Target, a Rap1a immunity protein domain-containing protein from Alphaproteobacteria (possibly a single domain of it): MILLAAAVLISPPGMIDDSDARRIHGFDPSPDCAEWTEARRRNGPRAGALEAWVSGVLAGYNLYHPNGHRDILRGTDLAGAYAWIDNRCLADPDEALPDITIDLIAEFQIRTR

Starting minibinder, 75 residues: SLAEELRRRLEENPGDFAKVFQEEQIKFLRRLKDKGADIEAFERAPFLMYRLFQAILDDDPEADRIERELEALVN

The predicted pose of the binder on its target:
């Protein structure tokens, strides 16, 4: 939760009016998990674009994070992050990819503390 | 320019779209870091890079406008 602030580049409390603490703005309409799963299966330019977006969010988090910058992917790699998203997206095909990416950051923050 | 370099690399490496995009995105994010860009720039850059990548793949002239938005983040 605290660690999600950097990943979503959070406004102060009370400025995000309808999500949990954070949304990733500007990705509208957001791809959903069904779209992620299909793109991953086809492994074409669409998969590359969605994967690169995820990696950019994670890289931005690493570069902006204030606390001495443990790599959020420590102990794994981007392939591991994409596989984590794969599993979450198979369980919930209607979920939005930005929301799953926020969940990924929260989970991996715990792992790399 | 960022768009020009991305186009060139995509044309030279048609099978490496994701790698080219990821490398160019990391270069841009490092520029933001080096310039002391604010949190809003880091929020917007990954999505603008995604849109730029899509526009270049689609040969969409919008790519030039998106690049200008990206460059405005470092200024």
């Amino acid at each position: 939760m605290i660690l999600l602030a950097a990943a979503v580049l959070i406004s102060p409390p009370g400025m995000i009016d309808d999500s949990d603490a954070r949304r990733i703005h500007g990705f509208d309409p957001s791809p959903d998990c069904a779209e992620w799963t299909e793109a991953r299966r086809r492994n074409g330019p669409r998969a590359g674009a969605l994967e690169a977006w995820v990696s950019g969010v994670l890289a931005g988090y690493n570069l902006y994070h204030p606390n001495g910058h443990r790599d959020i992917l420590r102990g794994t790699d981007l392939a591991g992050a994409y596989a984590w998203i794969d599993n979450r997206c198979l369980a919930d095909p209607d979920e939005a990819l930005p929301d799953i990416t926020i969940d990924l950051i929260a989970e991996f923050q715990i792992r790399t503390r | 320019s960022l768009a020009e370099e991305l186009r060139r690399r995509l044309e030279e490496n048609p099978g490496d779209f994701a790698k080219v995009f990821q490398e160019e995105q990391i270069k841009f994010l490092r520029r933001l870091k080096d310039k002391g860009a604010d949190i809003e720039a880091f929020e917007r850059a990954p999505f603008l890079m995604y849109r730029l990548f899509q526009a270049i793949l689609d040969d969409d002239p919008e790519a030039d406008r998106i690049e200008r938005e990206l460059e405005a983040l470092v200024n």

The site is a largely helical stretch of the target from Pro45 to Tyr64, rich in glycine and alanine, together with the loop around Phe27. The binder meets it with helices 2 and 3. All structures and outcomes here are computed predictions, plausible but untested by experiment. Each mutant carries one swap in the binder and is compared with the best design so far.

What does p.Gln22Ser, in helix 2, do to the interaction with the target?

Result: It is predicted to loosen it, so the starting design stays. Gln22 only grazes target Ser55 and Leu78. Serine may be too short to reach them, but it cannot be placed reliably, so the cause is uncertain.

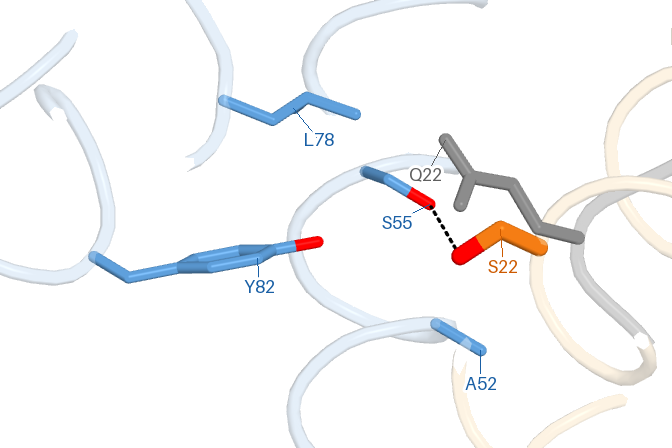
The p.Gln22Ser swap, with the old side chain in gray, the new one in orange, and target Ala52, Ser55, Leu78 and Tyr82 in blue. The close-ups each come from a single predicted structure, whose polar contacts are dashed; the text follows the consensus of the predictions, so the two can differ.

Is the helix 3 mutant p.Pro46Ile a stronger binder than the best design so far?

Result: Yes, it is predicted to be stronger, and the swap is kept. Proline rests against target Gly56 and Val57; isoleucine also reaches Trp53. The larger hydrophobic side chain probably fills this patch better, though other contacts shift too, including a new hydrogen bond from binder Gln22 to target Tyr82.

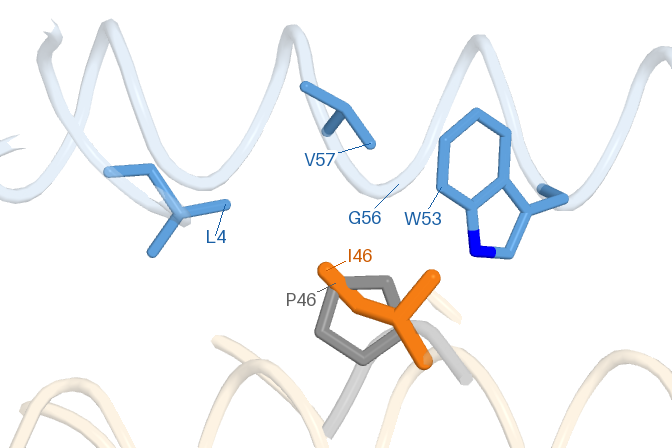
The p.Pro46Ile swap beside target Trp53, Gly56 and Val57.

What is the impact on binding strength of p.Asp38Pro, in the loop before helix 3?

Result: Predicted strength increases greatly, and the swap is kept. Either residue merely brushes target Tyr64, so direct contact does not explain the gain. Proline may stiffen the loop and adjust how the helices sit: binder Phe21, for instance, moves from target Ala52 to Gly48 and Ala49.

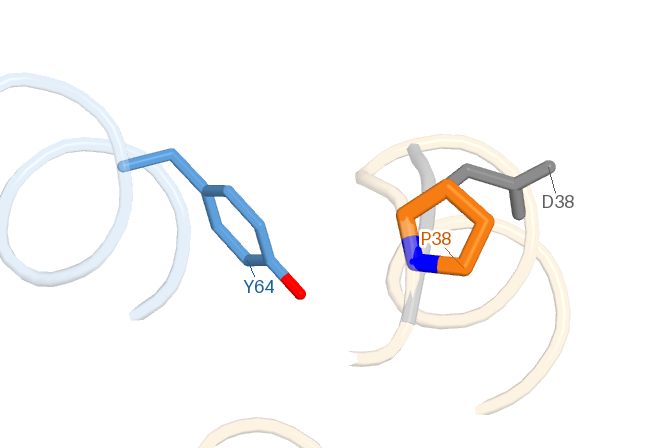
The p.Asp38Pro swap beside target Tyr64.

Up, down or flat: how does p.Phe42Tyr, in helix 3, affect binding?

Result: Down, in the prediction, so Phe42 stays. Phenylalanine covers target Ala59, Gly60, Leu63 and Tyr64. Tyrosine hydrogen-bonds to the backbone of target Gly56 and Gly60 but gives up Ala59 and Leu63, suggesting that a close nonpolar fit matters more here than added polar bonds.

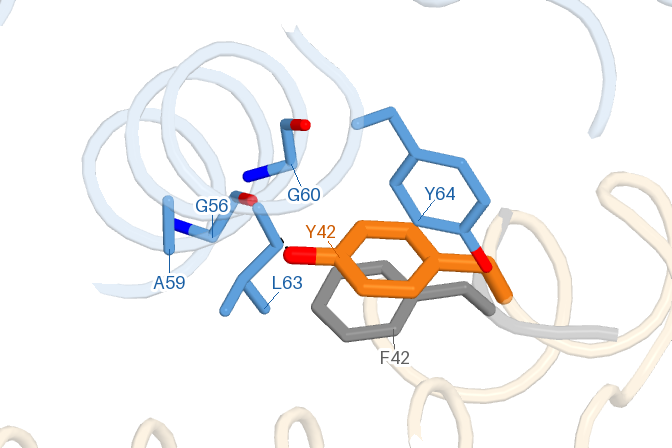
The p.Phe42Tyr swap with target Gly56, Ala59, Gly60, Leu63 and Tyr64.

What does p.Ala18Arg, in helix 2, do to the interaction?

Result: It tightens the modelled interaction greatly and is carried forward. Alanine scarcely reaches target Gly48 and Glu51. Arginine lies against Glu51, forms a salt bridge with it and hydrogen-bonds to target Asn43, apparently outweighing the nearby positive charge of target Arg40. Binder Phe17 and Phe21 also extend their packing.

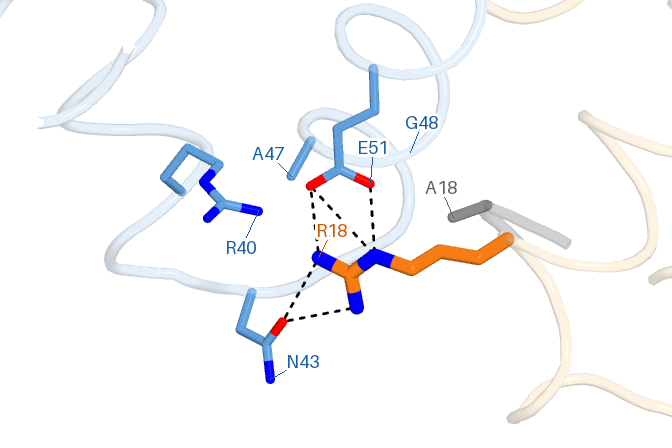
The p.Ala18Arg swap with target Arg40, Asn43, Gly48 and Glu51.

Does p.Phe47Asn, in helix 3, make a stronger binder?

Result: No, it is computed to be about equivalent and is not kept. Phenylalanine leans on target Gly26 and Phe27. Asparagine still meets Phe27 and hydrogen-bonds to target Trp53 and the His25 backbone, which may make up for the missing ring.

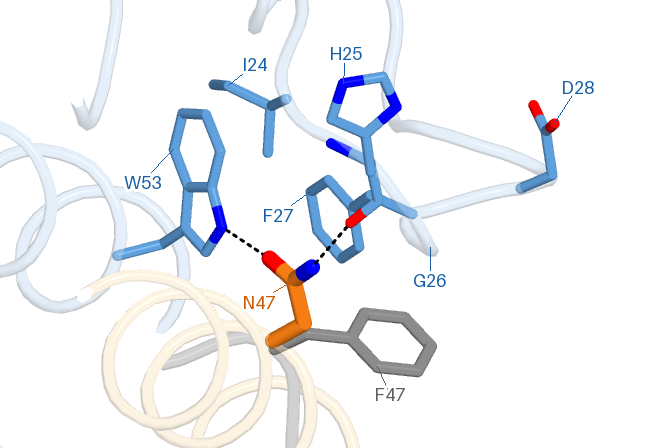
The p.Phe47Asn swap near target His25, Gly26, Phe27 and Trp53.

What impact does p.Gln54Glu, in helix 3, have on binding strength?

Result: Predicted strength is essentially unaffected, and Gln54 stays. A hydrogen bond to target Arg46 becomes a salt bridge. The extra attraction may be offset by the cost of stripping water from a charged group.

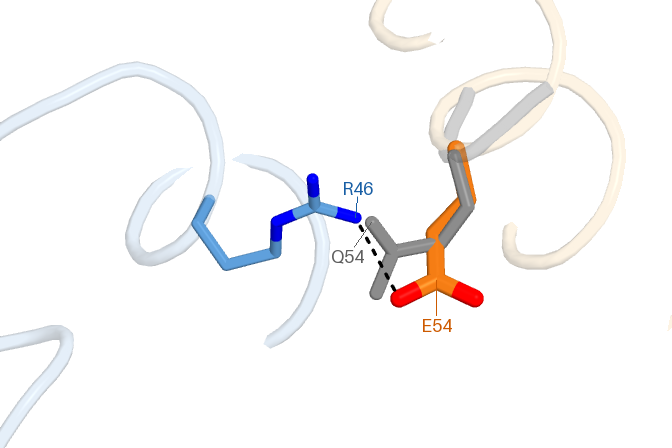
The p.Gln54Glu swap beside target Arg46.

Does binding go up, down or stay flat with p.Phe53Leu, in helix 3?

Result: Predicted binding goes far down, and the swap is dropped. Phenylalanine spans target Ala49 and Ala52, while leucine meets only Ala49, and several helix 2 contacts rearrange. A flat ring may suit this shallow surface better than a branched side chain.

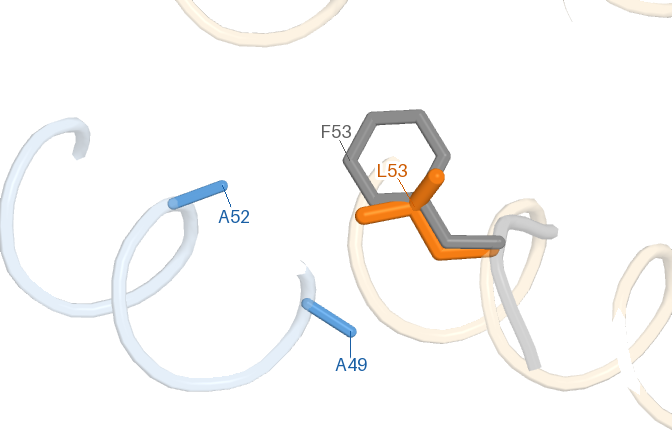
The p.Phe53Leu swap with target Ala49 and Ala52.

What happens to the interaction with p.Tyr50Ala, in helix 3?

Result: It is expected to loosen greatly, so Tyr50 stays. Tyrosine nestles among target Phe27, Ala49, Leu50 and Trp53. Alanine loses Ala49 and Leu50, probably leaving this hydrophobic patch underfilled. The hydrogen bonds from binder Gln22 to target Ser55 and from binder Gln54 to target Arg46 also disappear.

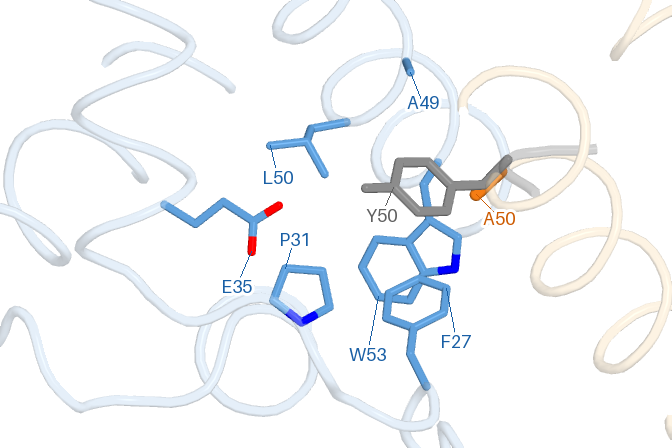
The p.Tyr50Ala swap among target Phe27, Ala49, Leu50 and Trp53.

Is the helix 3 mutant p.Phe42Ala stronger than the best design so far?

Result: No, it is predicted to be weaker and is set aside. Alanine retains target Tyr64 but loses Ala59, Gly60 and Leu63. As with tyrosine at this position, poorer coverage of that nonpolar surface is the likely cost.

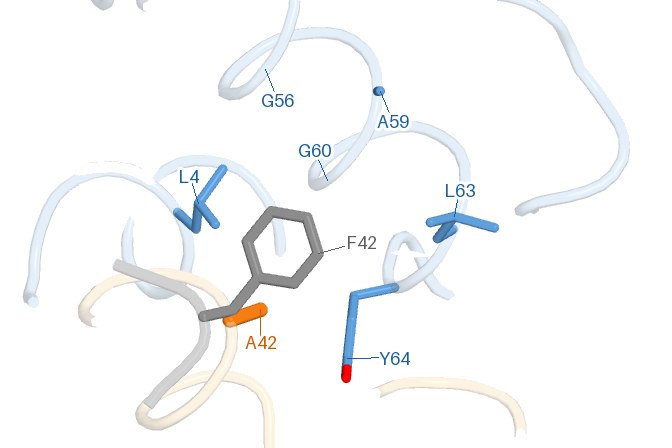
The p.Phe42Ala swap with target Ala59, Gly60, Leu63 and Tyr64.

How does p.Gln25Met, in helix 2, affect binding strength?

Result: Computed strength decreases, so Gln25 stays. Glutamine touches target Ala52 and hydrogen-bonds to its backbone. Methionine lies against target Gly56 instead, and binder Phe42 slips off target Ala59 and Gly60. The amide's bond may help hold the binder in position.

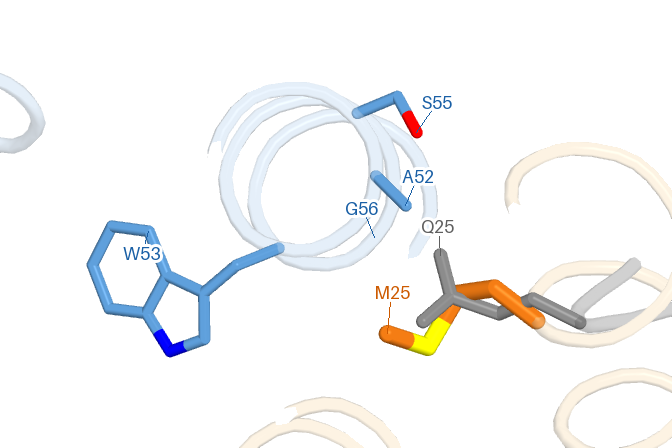
The p.Gln25Met swap near target Ala52, Ser55 and Gly56.

Up, down or flat: where does p.Phe53Tyr, in helix 3, take binding?

Result: About flat, as modelled, and Phe53 stays. Like leucine, tyrosine keeps target Ala49 and loses Ala52, so that loss alone cannot explain leucine's large drop. The aromatic ring seems to be what matters.

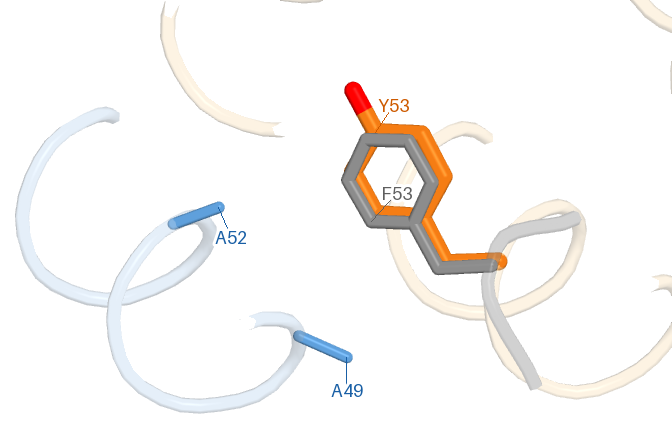
The p.Phe53Tyr swap with target Ala49 and Ala52.

What does p.Ile39Pro, at the start of helix 3, do to the interaction?

Result: Nothing notable is predicted, and Ile39 stays. Both residues sit against target Tyr64, and proline is often tolerated in a helix's first turn. The backbone of binder Pro38 gains a hydrogen bond to that tyrosine, while binder Gln54 loses its bond to target Arg46.

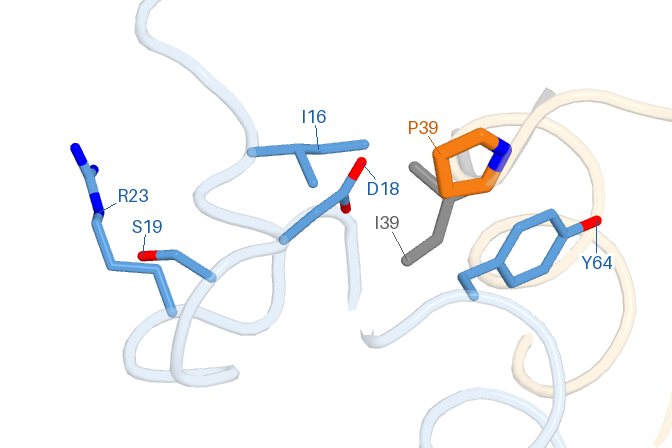
The p.Ile39Pro swap near target Ile16, Arg23 and Tyr64.

Does p.Phe21Met, in helix 2, give a stronger binder?

Result: No, predicted binding is much the same, and Phe21 stays. Both side chains cover target Pro45, Gly48 and Ala49, so a flexible hydrophobic group apparently serves as well as a ring here.

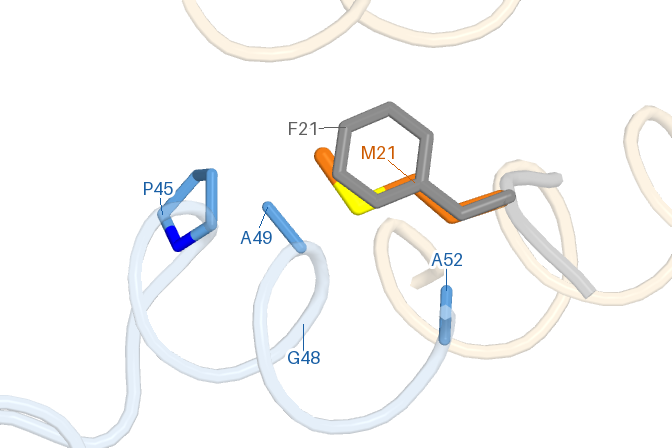
The p.Phe21Met swap with target Pro45, Gly48 and Ala49.

What is the impact of p.Lys33Glu, in helix 2, on binding strength?

Result: Modelled strength hardly changes, and Lys33 stays. Either residue touches target Leu63, presumably through the carbon portion of its side chain, which would make the sign of the charge unimportant.

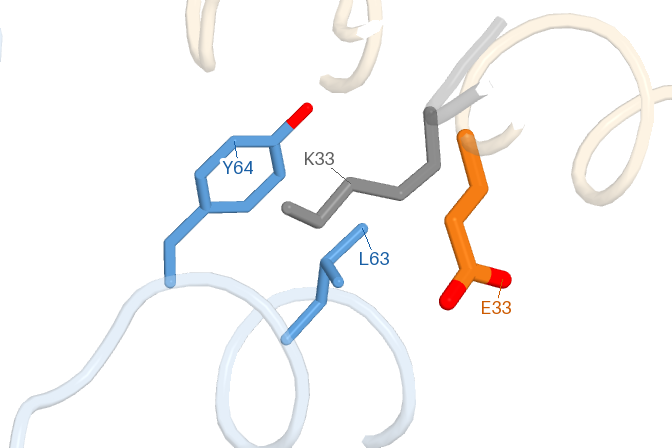
The p.Lys33Glu swap beside target Leu63 and Tyr64.

Is binding up, down or flat with p.Ala37Ser, in the loop before helix 3?

Result: Roughly flat, by prediction, and Ala37 stays. The hydrogen bond to target Tyr64 comes from the binder's backbone and survives the swap, so the new hydroxyl seems to add little.

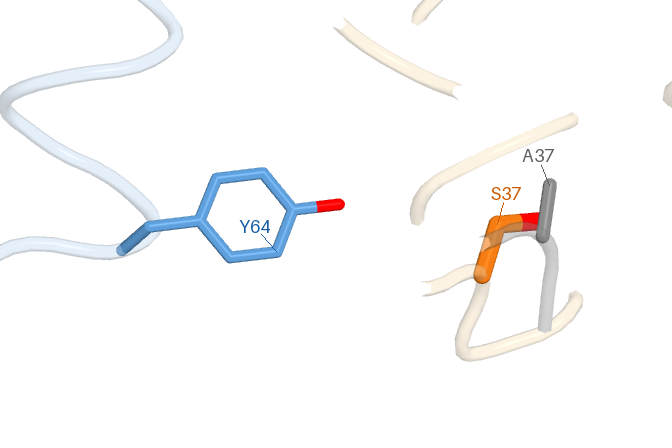
The p.Ala37Ser swap beside target Tyr64.

What does p.Phe17Asn, in helix 2, do to the interaction?

Result: It loosens the predicted interaction greatly and is dropped. Phenylalanine lies across target Gly44, Pro45 and Gly48, whereas asparagine reaches only Pro45. Glycines leave the backbone exposed, and a broad ring probably covers it much better than a small polar amide.

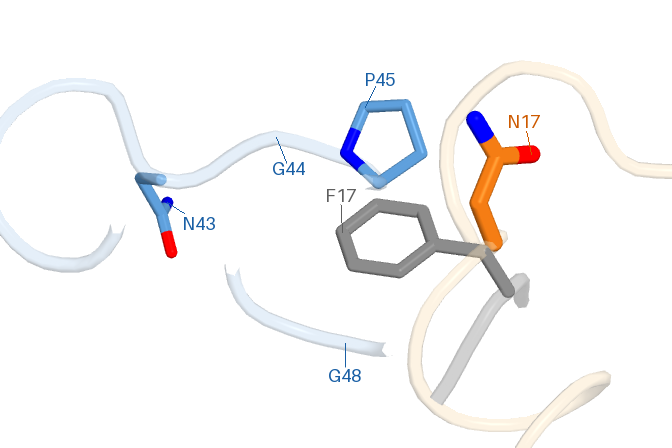
The p.Phe17Asn swap with target Gly44, Pro45 and Gly48.

The best design overall combines p.Pro46Ile, p.Asp38Pro and p.Ala18Arg. It is predicted to bind far better than the start, and its interface is modelled with confidence.

Final sequence: SLAEELRRRLEENPGDFRKVFQEEQIKFLRRLKDKGAPIEAFERAIFLMYRLFQAILDDDPEADRIERELEALVN

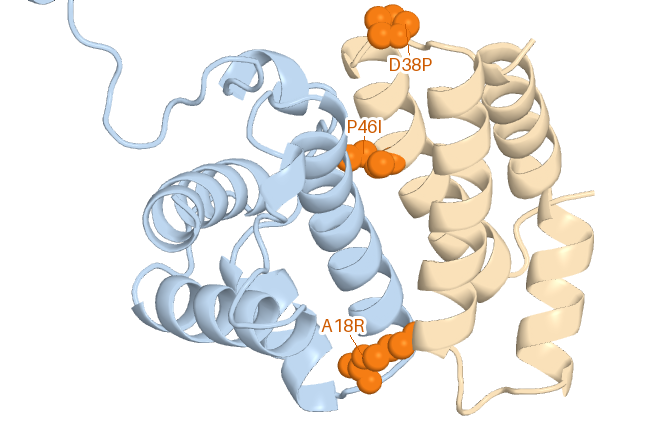
The final complex, with the target in pale blue, the binder in pale orange and the side chains that differ from the start as orange spheres.

Against this target, the predictions favor large hydrophobic side chains laid over its glycine- and alanine-rich helix. On the binder, that means Phe17, Tyr50 and an aromatic ring at 53, supported by phenylalanine at 42 and isoleucine rather than proline at 46. They also favor binder Arg18 reaching target Glu51 and Asn43, binder Gln25 bonding to the target backbone at Ala52, glutamine over serine at binder position 22, and proline in the binder's loop at 38.

Binder positions 21, 33, 37, 39, 47 and 54 each tolerate the one alternative tried. The changes the predictions advise against are shrinking the side chains at 17, 42 or 50, trading the ring at 53 for leucine, adding a hydroxyl at 42, and replacing the amide at 25 with methionine.